# Designing a minibinder against a Flavobacteriales polysaccharide biosynthesis protein

A surface that mixes aromatic and aliphatic side chains with charged and polar groups sets a binder two tasks: it must cover the greasy patches, and it must offer partners to the polar groups it shields from water. The target here, a polysaccharide biosynthesis protein from Flavobacteriales, presents such a surface across its helices, strands and loops.

Target sequence, possibly one domain of the protein: MTKLQVRAFLYQLGSFTIFFFLGRYLAITYTGLTGIWISATSAIAATLIAPKFQAVKTKDGEKLFMKWIFIKGIREIG

The binder has 76 residues, with two helices joined by a loop.

Starting sequence: EEEEEEEEEELAALLARALSLTLAIVAFVIDAAIENGGGNGRETIEITVSIVVVTVSLQLKFQLSIQKEIRKKLQQ

The predicted pose of the binder on its target:
């Protein structure tokens, strides 16, 4: 894997983790769910909401793209 | 050769999704241990597997959609 692919991987993992834990916090605080249902709600929410990152090779070099459901289209970050 | 590079990019994206799924599975196991205190492992496992399957399906669908959109943008 290239350095940029590793960076995209870490960004995706990090963002999923952040949204996953936020989802758990909100579920614990507001929903009254117990045990595994807290994780289930959090995982589904994180999957839907977390931005997606992918490193793609172009003629101008390798670029990092981000797709987020709240942003129209794909944004180049790096 | 171009197809090989495209496959490498898809593989890297799939690896990122797979590791995100692994993290979710670890959290499911931790939550199950806390909730049950070691009581209802079988039912917990069945529910966990079902949720993992749904999550994997969603992540794969989104990953394929994003890859198609990126290729379309690059061809313009």
């Amino acid at each position: 894997m290239t350095k940029l692919q590793v960076r995209a991987f870490l960004y995706q993992l990090g963002s999923f983790t952040i949204f996953f834990f936020l989802g758990r916090y909100l579920a614990i605080t507001y929903t009254g769910l117990t045990g595994i249902w807290i994780s289930a709600t959090s995982a589904i929410a994180a999957t839907l909401i977390a931005p997606k990152f992918q490193a793609v090779k172009t003629k101008d070099g390798e670029k990092l793209f981000m797709k987020w459901i709240f942003i129209k289209g794909i944004r180049e970050i790096g | 050769e171009e197809e090989e590079e495209e496959e490498e990019e898809e593989l890297a994206a799939l690896l990122a999704r797979a590791l995100s799924l692994t993290l979710a599975i670890v959290a499911f196991v931790i939550d199950a241990a806390i909730e049950n205190g070691g009581g209802n492992g079988r039912e917990t496992i069945e529910i966990t597997v079902s949720i993992v399957v749904v999550t994997v399906s969603l992540q794969l669908k989104f990953q394929l959609s994003i890859q198609k959109e990126i290729r379309k943008k690059l061809q313009q």

Every structure and effect described here comes from a computer model's assessment of the interface, not from measurement. In each round, a script applies substitutions to the working design, the best one so far, and the result is compared with it.

## Positions along both binder helices

Round 1 introduces A24→F/A27→K/F62→K, and predicted binding stays about the same. The first two substitutions enlarge alanines in helix 1, and the third trades a ring for a charge in helix 2. Neither the starting design nor this variant can be placed reliably on the target, so there are no contacts to interpret. The starting design is retained.

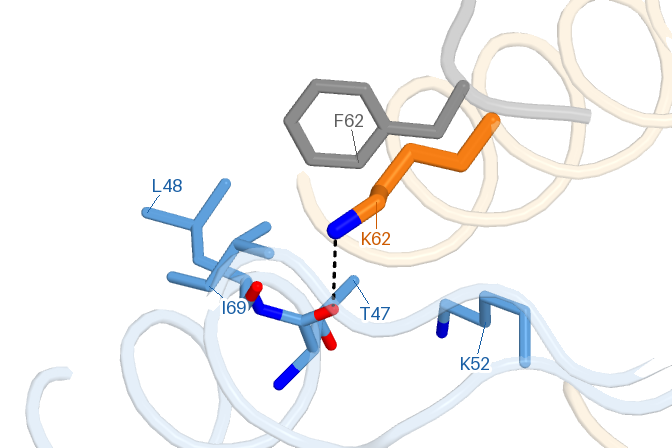
Binder F62→K is shown with the old side chain in gray, the new one in orange, and target T47, L48, K52 and I69 in blue. Each close-up shows one of several predicted models, with close polar atoms joined by dashes; the text counts only contacts that most of the models share.

Round 2, D31→S/K73→R/L74→I, scores level with the starting design. Removing an acid from helix 1 and making conservative changes near the end of helix 2 leaves the binding geometry undefined, and none of these substitutions is kept.

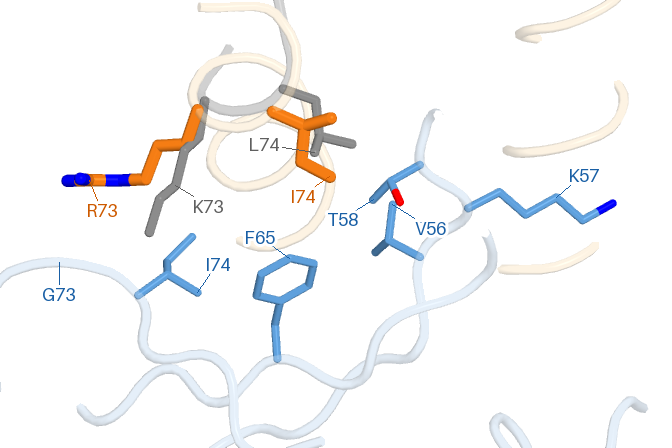
Binder K73→R/L74→I is shown with target V56, K57, T58, F65 and I74.

With L21→P/V29→M/A32→D in round 3, the modelled interaction gets stronger. The binder now takes a definite position, with all three helix 1 residues facing the target. P21 rests against target F16, and M29 lies across target I36, S39 and A40. D32 forms a salt bridge with target R24, touches G35, and hydrogen bonds to both the side chain and backbone of S39.

A short carboxylate suits this cluster of positive charge and hydrogen bond donors, so it plausibly anchors the helix, although the round cannot apportion credit. All three substitutions enter the working design.

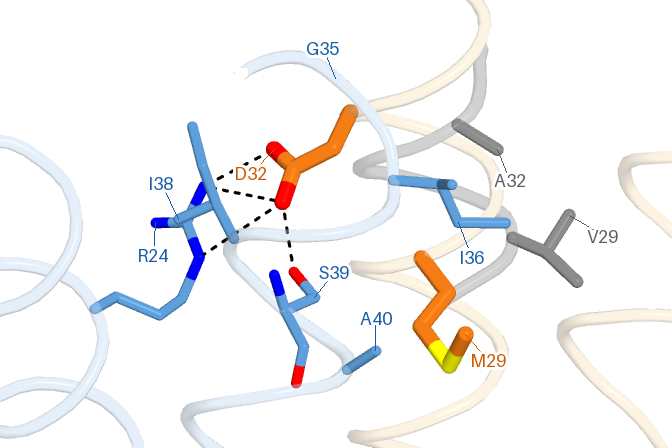
Binder V29→M/A32→D is shown with target R24, G35, I36, S39 and A40, with the old binder superimposed on the new pose.

## The target's strands and first helix

Round 4 tests A13→L/I66→F/L74→V, which is computed to be neutral. In helix 1, L13 keeps the contact with target Q5 and adds M1. In helix 2, I66 meets only target K52 and K67, whereas F66 also spreads over F53, Q54, F65, M66 and I74. Binder V74 still touches target T58 and F65. Binder R17 loses its hydrogen bond to the target F53 backbone, which might offset the broader packing. The working design is unchanged.

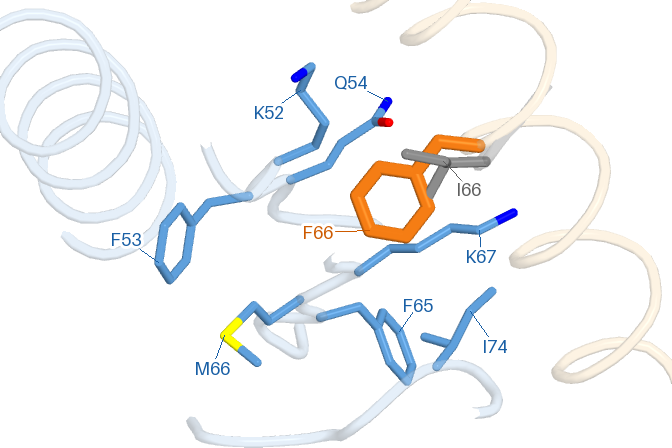
Binder I66→F is shown against target K52, F53, Q54, F65, M66, K67 and I74.

Round 5, R17→Q/I66→F/K73→L, is expected to enhance affinity. In helix 1, Q17 gives up arginine's contacts with target A8 and Q54 but keeps F9 and the hydrogen bond to the F53 backbone. Binder F66 again covers the strands, and binder L14 and I70 now reach target Q54. Binder K73 only grazes target I74, and its replacement has no lasting partner.

Removing positive charges near the lysine-rich target strands may help, but the individual effects are not separated here. All three substitutions are carried forward.

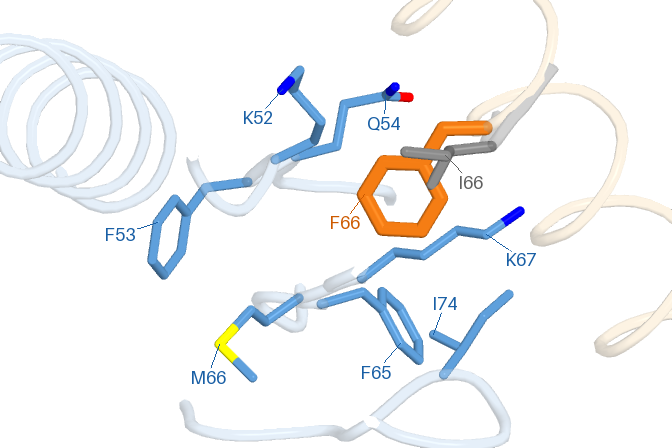
Binder I66→F is shown beside target K52 to Q54, F65 to K67, and I74.

In round 6, S20→A alone is computed to be favorable. This helix 1 residue keeps its contact with target F9 and gains L13, while binder A33 picks up target I36. Alanine favors helices and brings no hydroxyl to a nonpolar patch, either of which could explain the gain. A20 joins the working design.

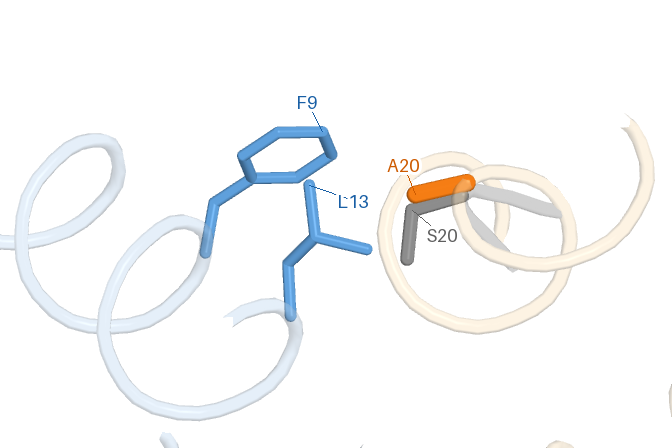
Binder S20→A is shown with target F9 and L13.

## Helix 2 near the target's lysines

The E69→W variant of round 7 is expected to be a weaker binder. Glutamate forms a salt bridge with target K67, whereas tryptophan leans on target I74. Binder A20 also loses touch with target L13. The large ring appears to be a poor exchange for an acid beside a lysine, and E69 stays.

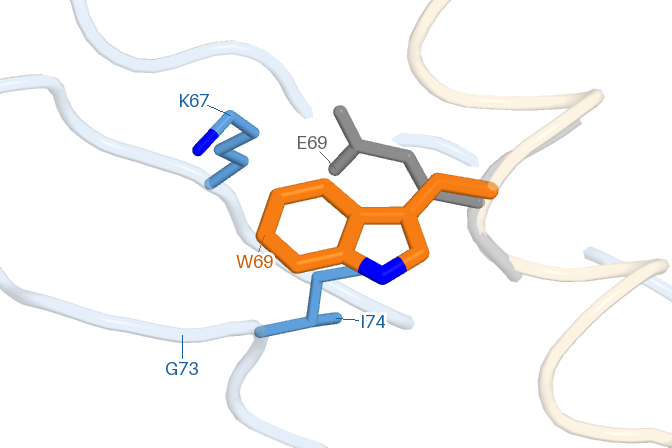
Binder E69→W is shown with target K67, G73 and I74.

Round 8 makes the reversion F66→I, and the modelled interaction is essentially unchanged. Packing at this position shrinks to target K52 and K67. The binder also loses the Q17 hydrogen bond to target Q12, the A20 contact with target L13 and the E69 salt bridge. In possible compensation, binder Q59 bonds to target K52, and binder E69 and I70 reach target I74.

The round 5 gain therefore more likely involves R17→Q or K73→L, and the lost salt bridge may not fully explain round 7. The working design keeps F66.

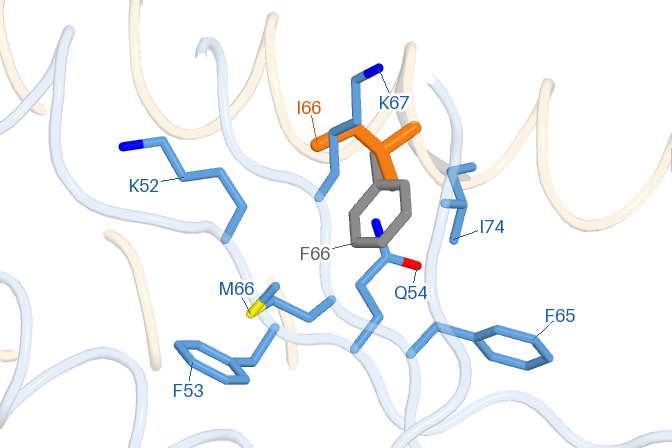
Binder F66→I is shown with target K52, F53, Q54, F65, M66, K67 and I74.

F62→L, in round 9, has little effect on predicted affinity. Leucine touches the same target residues as phenylalanine, T47, L48 and K52, and binder Q63 adds a contact with that lysine. A nonpolar side chain seems sufficient here without a ring. With nothing gained, F62 remains.

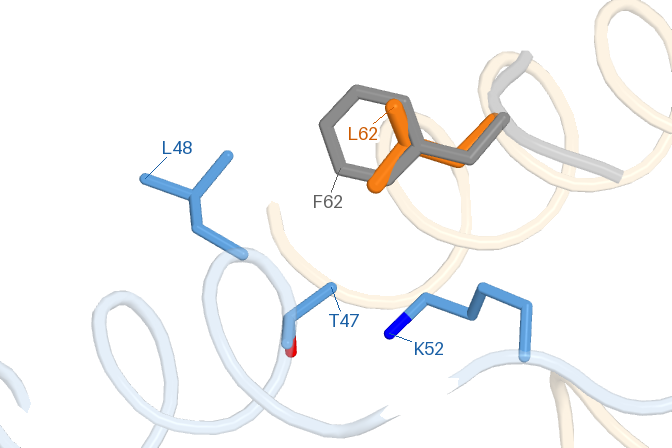
Binder F62→L is shown with target T47, L48 and K52.

## The ends of helix 1 and the connecting loop

Round 10, E10→Q/M29→F/D32→E, scores far below the working design. The hydrogen bond from binder position 10 moves from the backbone of target K57 to that of A55. Binder F29 keeps target I36 and S39 but loses A40. E32 still bonds to the target S39 side chain, yet loses the R24 salt bridge, the G35 contact and the S39 backbone bond. Glutamate preserves the charge, so its extra length may spoil the fit, though the other substitutions could share the blame. The set is discarded.

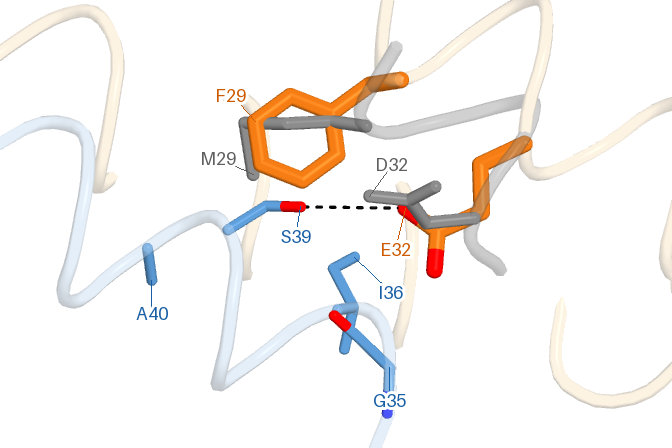
Binder M29→F/D32→E is shown with target G35, I36, S39 and A40, with the old binder overlaid on the new pose.

In round 11, D32→T/N36→Q/I51→W is expected to reduce affinity sharply. Binder T32 retains only the contact with target G35, and Q36 in the loop loses target T34. In helix 2, W51 keeps target A40, adds a bond to its backbone and reaches I44. These additions probably cannot repay the lost polar network at position 32, and the bulky ring may carry its own cost. None is adopted.

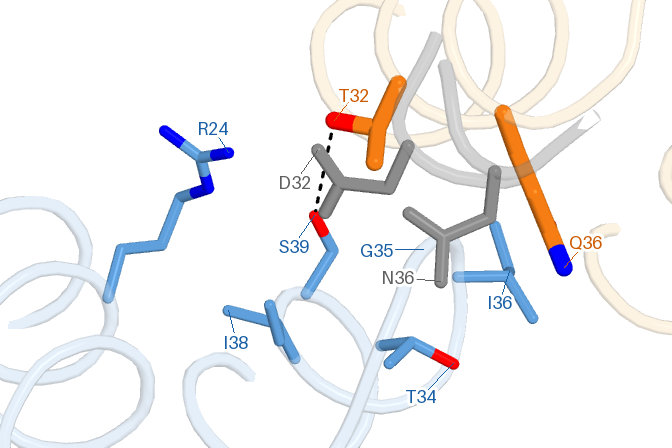
Binder D32→T/N36→Q is shown with target R24, T34, G35 and S39.

Round 12 combines E6→R/N36→R/F66→Y, and the modelled interaction gets much weaker. Binder position 6 loses its contact with target K57, as might follow from placing like charges together. R36 only brushes the target loop at T34 and G35, where asparagine sits closely. Y66 touches just target K52 and K67. Isoleucine has that same small footprint without penalty, which points toward the arginines or the tyrosine hydroxyl. The working design stands.

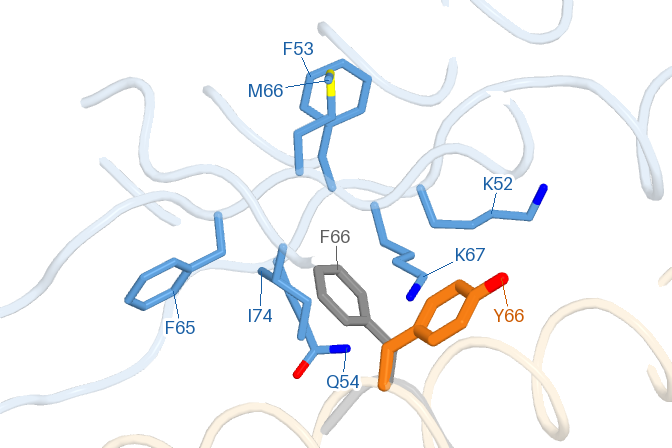
Binder F66→Y is shown with target K52 to Q54, F65 to K67, and I74.

## The central aromatic face and its polar neighbors

Round 13, A24→V, is computed to make little difference. In helix 1, valine settles against target F20, which alanine scarcely reaches. Binder Q59 gains a hydrogen bond to target Q12, while binder Q63 loses one to the target F53 backbone. These small changes may cancel, and A24 is retained.

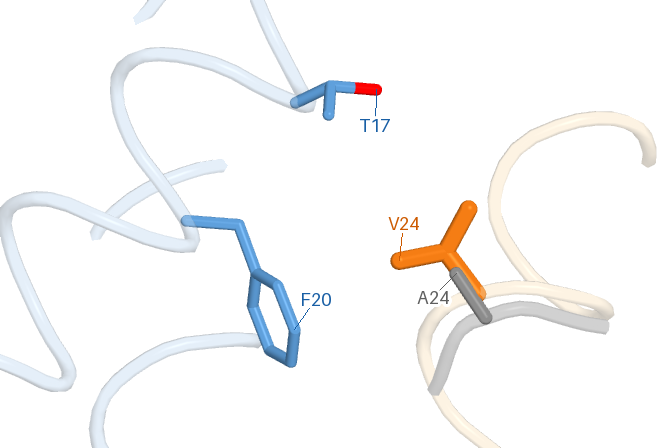
Binder A24→V is shown with target T17 and F20.

Q63→D/I70→V/L74→A, in round 14, is computed to be strongly unfavorable. All three substitutions shorten side chains in helix 2. D63 still bonds to target Q12, and through its own backbone to Q54, but loses glutamine's side-chain bonds to target Q54 and the F53 backbone. V70 exchanges target Q54 for I74, and A74 still touches target T58. A partly buried charge with too few partners is one possible cause, and reduced nonpolar bulk is another. The variant is dropped.

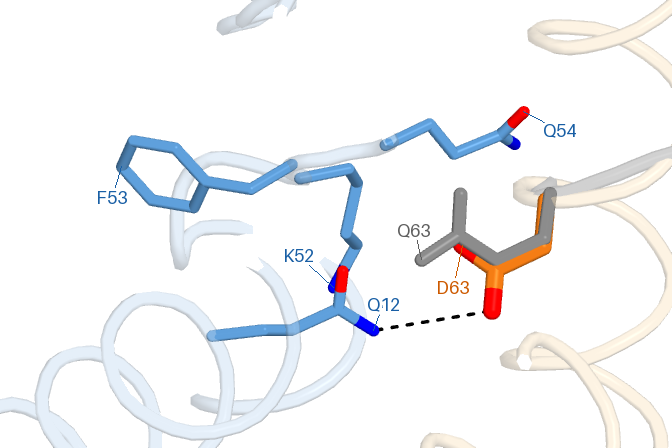
Binder Q63→D is shown with target Q12, K52, F53 and Q54.

Round 15 makes the single substitution Q63→N, which is expected to reduce affinity. Asparagine keeps and loses the same hydrogen bonds as aspartate, and binder Q59 shifts from target K52 to T47. Because the amide is preserved, the penalty suggests that glutamine's reach matters in linking the target's helix and strand. Q63 stays.

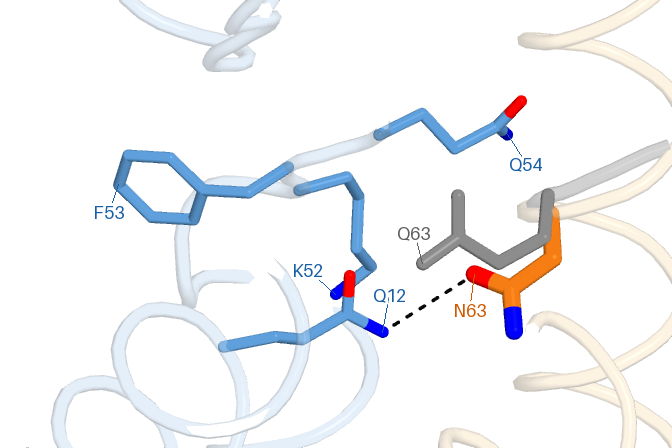
Binder Q63→N is shown beside target Q12, K52, F53 and Q54.

The round 16 variant, P21→F/D32→N/I47→M, is expected to be a much weaker binder. F21 leaves proline's partner, target F16, for F9, Q12 and L13. It may crowd its neighbors, since binder A16 loses target F9 and binder Q17 loses target Q12. The uncharged N32 makes only glancing contact with target R24 and S39, while M47 in helix 2 preserves contact with target I36 and W37. Positions 21 and 32 are thus the likelier causes, and nothing is carried forward.

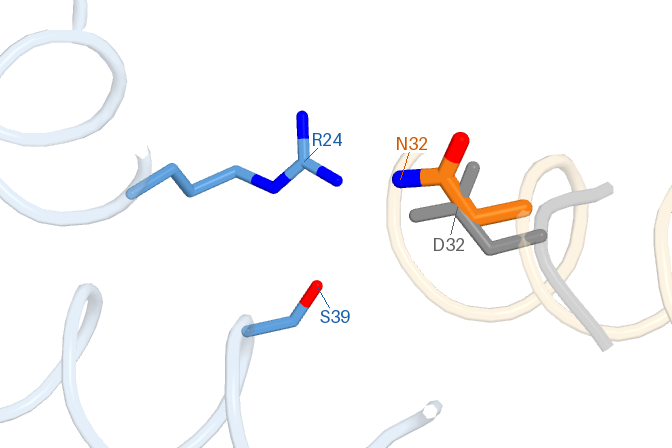
Binder D32→N is shown with target R24 and S39, with the old binder superimposed on the new pose.

Round 17, E6→Q/F28→Q/Q63→T, scores far below the working design. Binder Q6 hardly reaches target K57. Q28 retains phenylalanine's contacts with target F20, F21 and R24 and adds a hydrogen bond to R24, but it puts a polar amide against aromatic rings. T63 keeps only its backbone bond to target Q54, losing glutamine's side-chain bonds. Any of these could contribute, and the set is rejected.

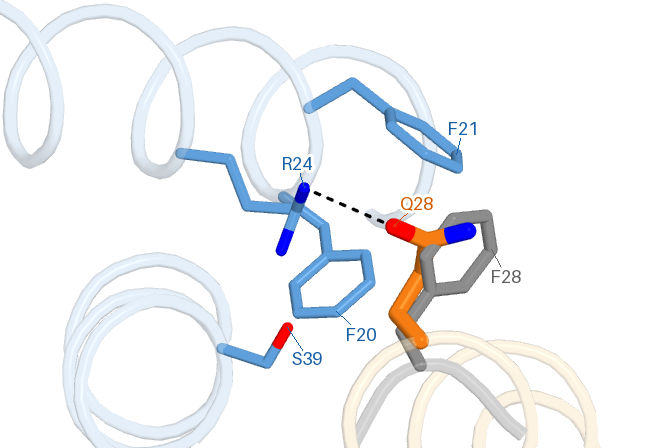
Binder F28→Q is shown with target F20, F21, R24 and S39.

## The whole interface

The best design is the one reached in round 6, carrying R17→Q/S20→A/L21→P/V29→M/A32→D/I66→F/K73→L. It scores far above the start, and its interface is predicted with confidence.

Final sequence: EEEEEEEEEELAALLAQALAPTLAIVAFMIDDAIENGGGNGRETIEITVSIVVVTVSLQLKFQLSFQKEIRKLLQQ

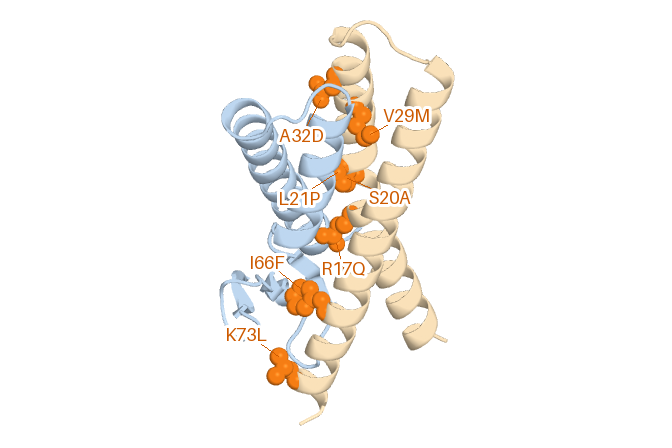
The final complex is shown with the target in pale blue, the binder in pale orange, and side chains that differ from the start as orange spheres.

The predictions favor a nonpolar binding face held in place by polar side chains of suitable length. Aspartate at binder position 32 engages target R24 and S39. Every variant replacing it scores far lower, although each also carries other substitutions. Glutamine at 63 links target Q12, F53 and Q54, and single substitutions support it over asparagine, alanine over serine at 20, and glutamate over tryptophan at 69.

Binder Q17, P21, F28 and M29 cover the target's helices, and E6 lies against target K57, but support for these comes only from combined changes. The nonpolar positions 24, 62 and 66 are more forgiving, accepting valine, leucine and isoleucine respectively with little predicted change.

The predictions argue against shortening residue 63 or altering the length or charge of residue 32. More tentatively, they disfavor adding positive charge near the target's lysines or placing a polar group against its aromatic face. They do not reliably reward extra bulk or a wider footprint alone.